# Editing a minibinder against an archaeal ASCH domain protein

A tryptophan in a loop, with a broad ring to pack against and an NH that can donate a hydrogen bond, was the most distinctive residue of this site. It belonged to the target, an ASCH domain-containing protein from Archaea.

Target sequence: MKALSLKQPWADLIVQGKKIIETRKWRTNFRGEFYIHASKSFDKKNCESFGIKNPVTGALIGKVELVNVKEYKNKKEFDEDYRKHFAKNFVRYGYLLRNIKRINPVPYKGKLNFFEVKTKHLNSV

The starting minibinder, 70 residues long: MTYLERIQAVKRGDLSAEELMKYLKKNPKSPGDKEKVIEKMFKAYKELKQEEFDKKLDELLEIQLKKEKQ

Backbone model:
């Protein structure tokens, strides 16, 4: 199963169901379920703004489904979705997310872009 | 898969960033602007700096496209 890494608080906002669009510079052809990974580094100021004192970092914290990719033609269209992505800087693409599932945090090293999670580490039953 | 096709595949999500960085490490290209861009891409990749990685990937694509037109 793929994973995608985000800094806190953005990873937490996804698993809370508040952030339902992940913004990226590049499109993707991938669709389906993936892990939300909270990166080791985090955005302290934004964590404080969202009331997150001790963010989970360096771990898989949830699963979501990428159902579609939206292209923003301009900053106006991008900003109209602010309540869904929480991003201030314009980027071209939004990954539309559904079917949010929280998991108990699983320590895991992040990588850039979508990366494969080794199932043996997560499925020990 | 060509050098150019690999860069484009990462942008489409068809190739992982890890696979591209492994390829670039094994297939060094001519020195100059391309070499400096690749060094900065490796730094961004290791430091997990997504925006810097994306910017350098764009720069690398532009350099490669210009070379392939010639």
């Amino acid at each position: 199963m793929k994973a995608l890494s985000l800094k806190q608080p953005w990873a937490d906002l996804i698993v809370q169901g508040k952030k339902i669009i992940e913004t990226r510079k590049w499109r993707t052809n991938f669709r389906g379920e993936f892990y939300i990974h909270a990166s080791k580094s985090f955005d302290k100021k934004n964590c404080e703004s969202f009331g997150i004192k001790n963010p989970v970092t360096g771990a898989l914290i949830g699963k979501v489904e990428l159902v579609n990719v939206k292209e923003y033609k301009n900053k106006k269209e991008f900003d109209e979705d602010y309540r869904k992505h929480f991003a201030k800087n314009f980027v071209r693409y939004g990954y539309l997310l559904r079917n949010i599932k929280r998991i108990n945090p699983v320590p895991y090293k992040g990588k850039l872009n979508f990366f494969e999670v080794k199932t043996k580490h997560l499925n020990s039953v | 898969m060509t050098y150019l096709e690999r860069i484009q595949a990462v942008k489409r999500g068809d190739l992982s960033a890890e696979e591209l960085m492994k390829y670039l490490k094994k297939n060094p290209k001519s020195p100059g602007d391309k070499e400096k861009v690749i060094e900065k891409m490796f730094k961004a990749y290791k430091e997990l700096k997504q925006e810097e990685f994306d910017k350098k990937l764009d720069e690398l694509l532009e350099i490669q496209l210009k070379k392939e037109k010639q």

All structures and binding effects described here were computed, and none was measured in a laboratory. Each mutant was made from the current lead, the best design up to that point, and compared with it. Residues belong to the binder unless marked as the target's.

## D58E

D58E lengthened an acidic side chain in helix 4 by one carbon. The starting design had no reliable placement on the target, so D58 had no assignable partners. When introduced into this binder, D58E had essentially no effect on predicted binding. The placement stayed uncertain, and the edit was dropped.

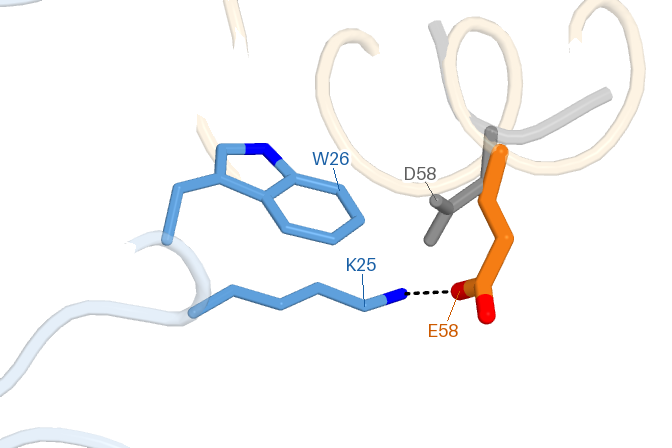
D58E is shown with target K25 and W26, the old side chain in gray, the new one in orange and target residues in blue. Dashes in these pictures mark polar contacts in a single prediction; some don't hold up in repeat predictions, and the text doesn't count them.

## K11W

K11W exchanged a flexible, positive side chain in helix 1, also without known partners, for a large aromatic one. With K11W in place, predicted binding was weaker than for the current lead. Neither design docked convincingly, so contacts could not explain the loss. The starting design remained the lead.

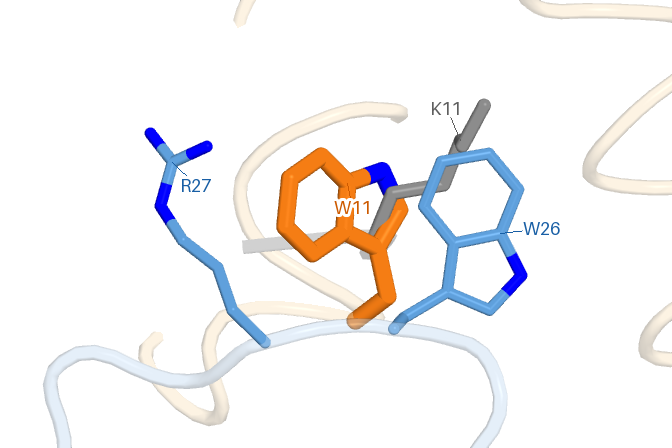
K11W is shown with target W26 and R27.

## K11Q and R12S

Two neighboring positive residues in helix 1, neither with defined contacts, became neutral and polar. Here is what the pair did: it raised predicted affinity, and the mutant became the current lead.

The binder now had a well-defined position. Q11 lay against target W26, while S12 used its backbone to hydrogen-bond with target T28 and the backbone of target N29. Removing two positive charges may have eased repulsion from target K25 and R27. Yet K11W had also removed a charge, so charge alone was an incomplete explanation, and neither edit could be credited separately.

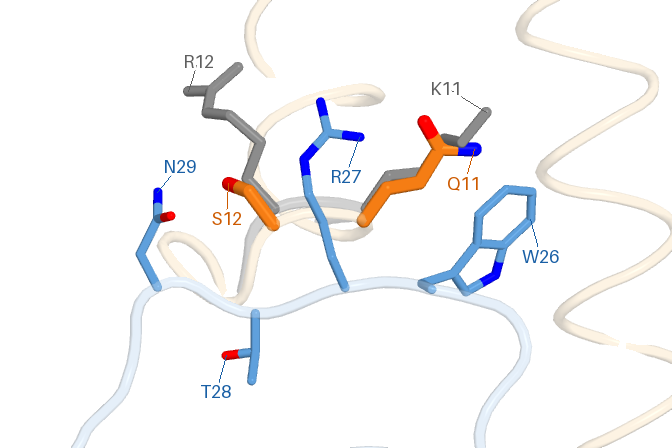
K11Q and R12S are shown with target W26, R27, T28 and N29.

## S12T, E18D and Q50H

S12 had bonded to target T28 and N29, and E18 in helix 2 had formed a salt bridge with target K111. Q50 in helix 4 had rested on target L112 and hydrogen-bonded to target N113, including its backbone. From what the model said, S12T, E18D and Q50H likely diminished binding greatly.

The mutant lost its defined position and was discarded. Even modest changes may upset polar geometry: threonine adds a branch, aspartate shortens the reach, and histidine rearranges donors and acceptors.

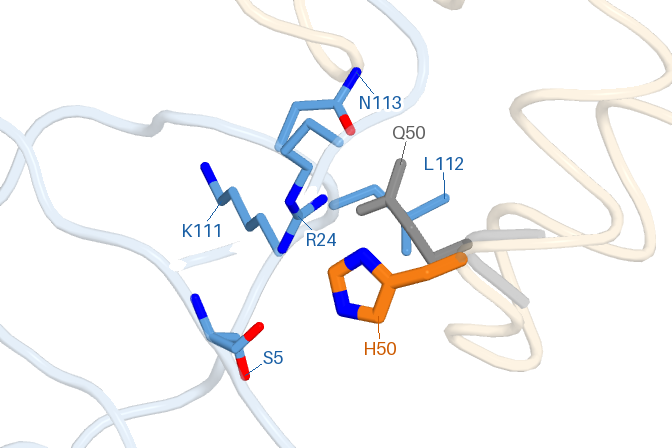
Q50H is shown with target S5, R24, K111, L112 and N113.

## F53M, D54Y and D58L

In helix 4, F53 had packed against target L112, while D54 and D58 had lain against target W26, D54 adding a hydrogen bond. Here was the call for F53M, D54Y and D58L: predicted binding was sharply down. No dependable complex emerged, and the lead stood. Losing two acids beside a basic loop was one plausible cause, and losing the phenyl ring another.

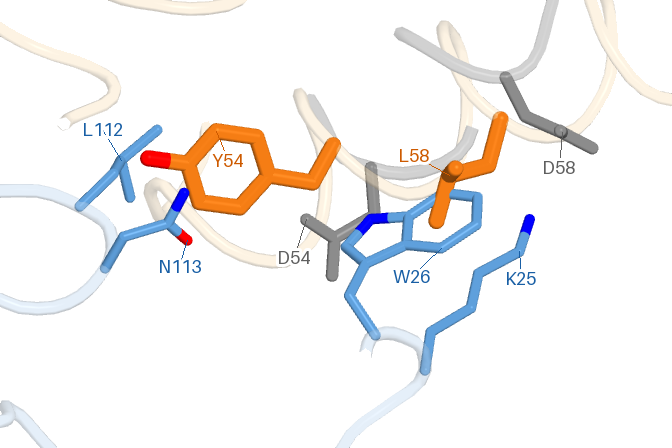
D54Y and D58L are overlaid on the lead's pose beside target K25, W26, L112 and N113.

## S12P, Q50L and F53V

These edits replaced S12, partner of target T28 and N29, and two residues touching target L112, of which Q50 also bonded to target N113. When introduced together, they severely impaired predicted binding and were rejected. The docking became uncertain. Proline lacks a backbone NH, leucine cannot reproduce glutamine's side-chain hydrogen bonds, and valine covers less surface than phenylalanine, so any might have contributed.

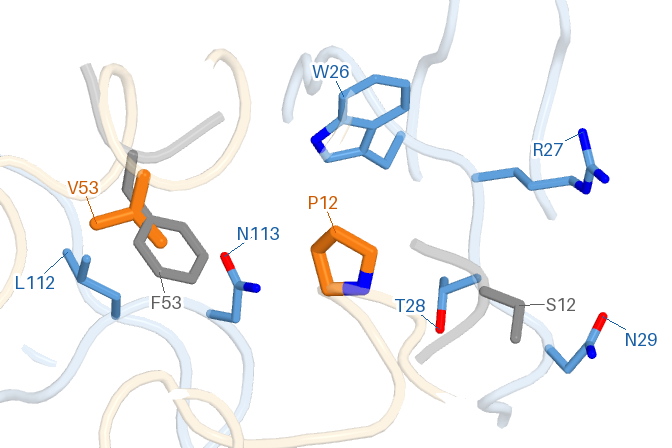
S12P and F53V are overlaid on the lead's pose beside target W26 through N29, L112 and N113.

## D54N and D58V

The two aspartates against target W26 were replaced again, this time with F53 intact. With D54N and D58V in place, predicted binding was far weaker than for the current lead, which was retained. The mutant found no settled orientation. Both mutants lacking these acids had now fared badly, suggesting that negative charge near target K25 mattered, although valine also fits helices poorly.

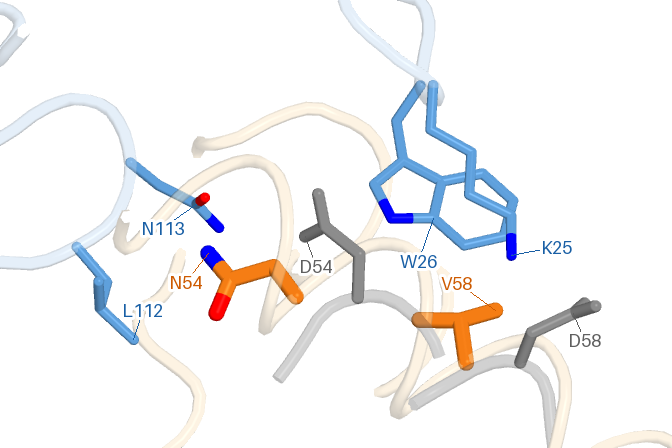
D54N and D58V are overlaid on the lead's pose beside target K25, W26, L112 and N113.

## G13D

G13, in the loop after helix 1, had only grazed target T28. Here is what G13D did: it raised predicted affinity, and it was carried forward.

D13 packed against target T28 and hydrogen-bonded to it. Elsewhere, L48 gained contact with target K111, while S12 lost its backbone bond to target T28. This single edit earned the credit, probably because a short carboxylate suits a threonine partner in positively charged surroundings.

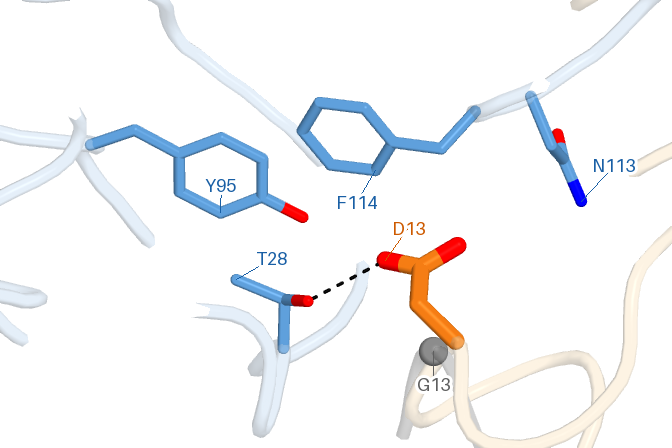
G13D is shown with target T28, Y95, N113 and F114.

## A44L and D54E

Both edits enlarged side chains. In the current lead, A44 in helix 3 had brushed target L112, and D54 had only light contact with target K25, W26 and N113. According to the model, the pair likely diminished binding by a wide margin.

No trustworthy arrangement remained, and neither edit was kept. Because charge was preserved, crowding or a misplaced carboxylate seemed the likelier cause. Light contact need not mean spare room.

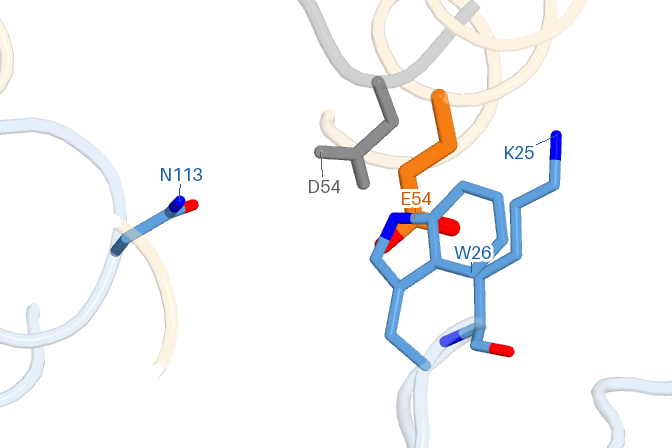
D54E is overlaid on the lead's pose beside target K25, W26 and N113.

## D13F, L48V and Q50S

D13 had bonded to target T28, the loop residue L48 had lain across target G110, K111 and L112, and Q50 had engaged target L112 and N113. The call for D13F, L48V and Q50S was that predicted binding went steeply down. The mutant could not be placed reliably and was set aside. Phenylalanine could not supply aspartate's hydrogen bond, and the two shorter side chains may have fallen short of their partners.

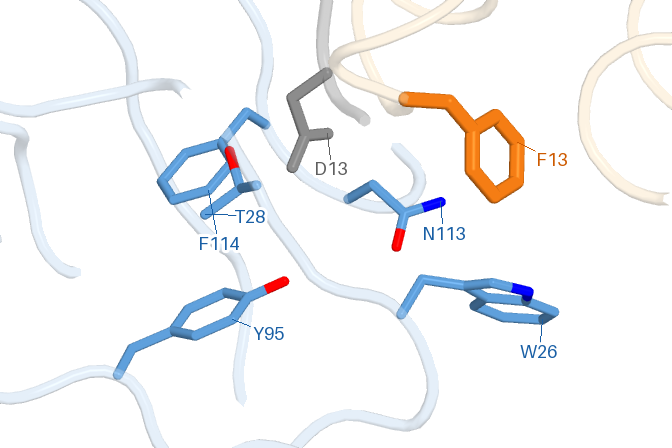
D13F is shown with target W26, T28, Y95, N113 and F114.

## E18Y, A44V and Q50L

All three old residues faced one target loop: E18 paired with target K111, A44 skimmed target L112, and Q50 contacted target L112 and N113. When introduced into this binder, the edits greatly impaired predicted binding. No clear binding mode survived, and the lead was unchanged. Added hydrophobic surface apparently could not replace a salt bridge and directed hydrogen bonds.

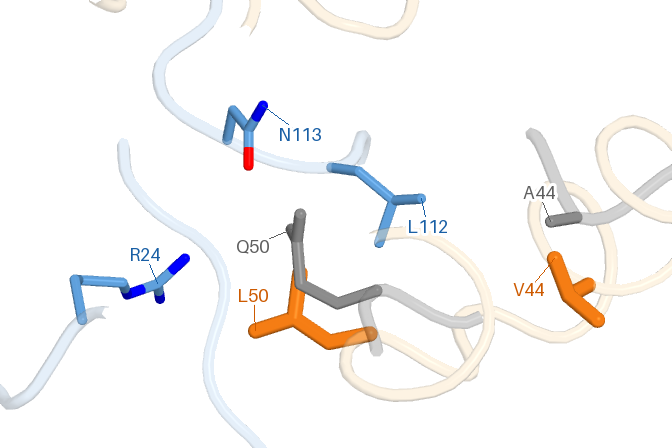
Q50L and A44V are shown with target R24, L112 and N113.

## V10W, Q11W and F53Y

V10 in helix 1 had made glancing contact with target N113, Q11 had rested on target W26, and F53 on target L112. With V10W, Q11W and F53Y in place, modelled binding was much weaker than for the current lead. The complex became ill-defined, and the edits were dropped. Two adjacent tryptophans may have been too bulky, or tyrosine's hydroxyl unwelcome beside a leucine.

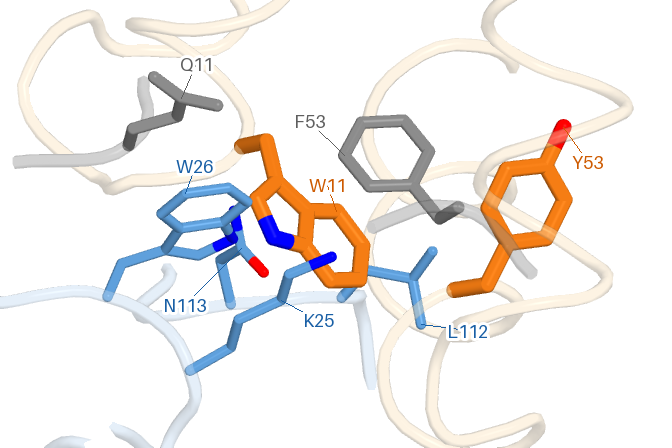
F53Y and Q11W are overlaid on the lead's pose beside target K25, W26, L112 and N113.

## Y3L, K34A and K49E

Y3 in helix 1 and K34 in helix 3 had no persistent target partners, while the loop residue K49 just reached target L112. Here is what Y3L, K34A and K49E did: they raised predicted affinity, and all three entered the current lead.

E49 formed a salt bridge with target K7, whereas L3 and A34 made no lasting contact. The charge reversal offered the most direct explanation, but it was never tested alone.

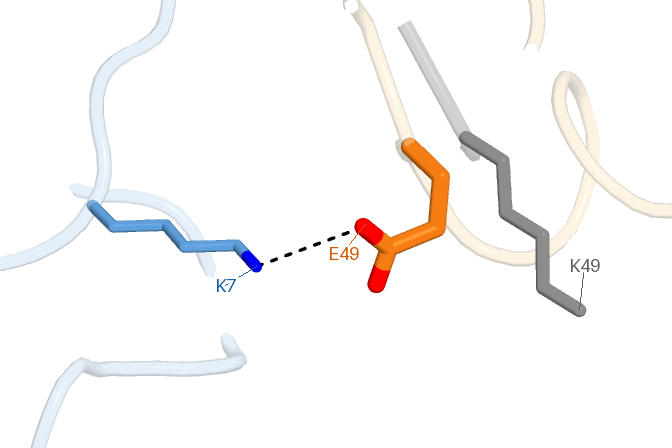
K49E is shown with target K7.

## A34Y, Y45Q and F53W

A34 had no regular partner, while Y45 in helix 3 and F53 both pressed against target L112. From what the model said, A34Y, Y45Q and F53W likely diminished binding, so the lead stayed.

Q45 and W53 still touched target L112. S12 gained a backbone bond and D14 a hydrogen bond to target N29, and D13 reached target F114, but D54 lost the hydrogen bond it made to target W26 in this lead. The added contacts did not compensate, perhaps because the fit around target L112 was poorer.

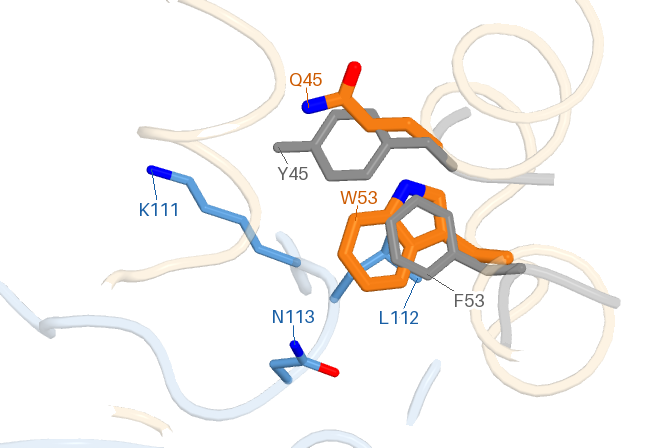
F53W and Y45Q are shown with target K111, L112 and N113.

## V10P, S12H and L48K

V10 had lightly touched target N113, S12 by now only brushed target R27 and T28, and L48 covered target G110 through L112. Here was the call for V10P, S12H and L48K: computed binding was far down. The mutant lacked a credible placement and was discarded. Proline may have disrupted helix 1, and the new lysine may have been repelled by target K111.

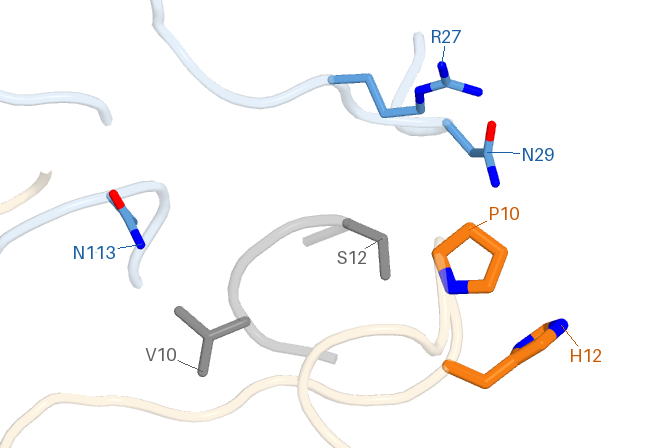
S12H and V10P are overlaid on the lead's pose beside target R27, N29 and N113.

## D14E, L20F and Q64E

D14 in a loop, L20 in helix 2 and Q64 in helix 4 all lacked consistent target contacts. When introduced together, D14E, L20F and Q64E improved predicted binding and were kept. E14 just reached target N29 and the other two gained no partners, so contacts did not explain the improvement. The extra negative charge may have suited this basic target.

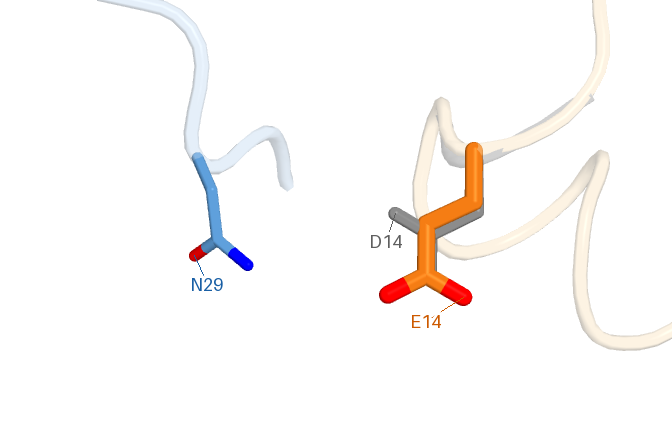
D14E is shown with target N29.

## The resulting design and what the target wanted

That mutant was the best overall, with predicted binding far better than the start and a confidently modelled interface. It carried Y3L, K11Q, R12S, G13D, D14E, L20F, K34A, K49E and Q64E.

Final sequence: MTLLERIQAVQSDELSAEEFMKYLKKNPKSPGDAEKVIEKMFKAYKELEQEEFDKKLDELLEIELKKEKQ

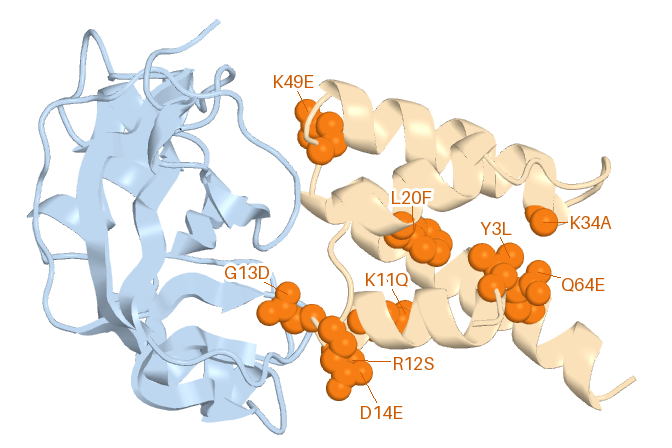
The whole complex is shown with the target in pale blue, the binder in pale orange and side chains differing from the start as orange spheres.

The predictions favored a binder that gripped two target loops. Q11, D54, L57 and D58 surrounded target W26, with D54 also hydrogen-bonding to it. A17, Y45, L48, Q50 and F53 enclosed target L112 in largely nonpolar packing, where the preferred combination kept aromatic rings at 45 and 53, leucine at 48 and a small alanine nearby at 44.

They also favored polar side chains of the right reach. Q50 hydrogen-bonded to target R24 and N113, and D13 to target T28. Acids met the surrounding lysines: E18 with target K111, E49 with target K7, and D58 with target K25.

The predictions disfavored a positive pair at 11 and 12, tryptophan at 11, proline in helix 1, removal of both acids at 54 and 58, and replacement of L48, Q50 or F53. Most of those warnings came from combined edits, so they applied more firmly to the combinations than to any single residue.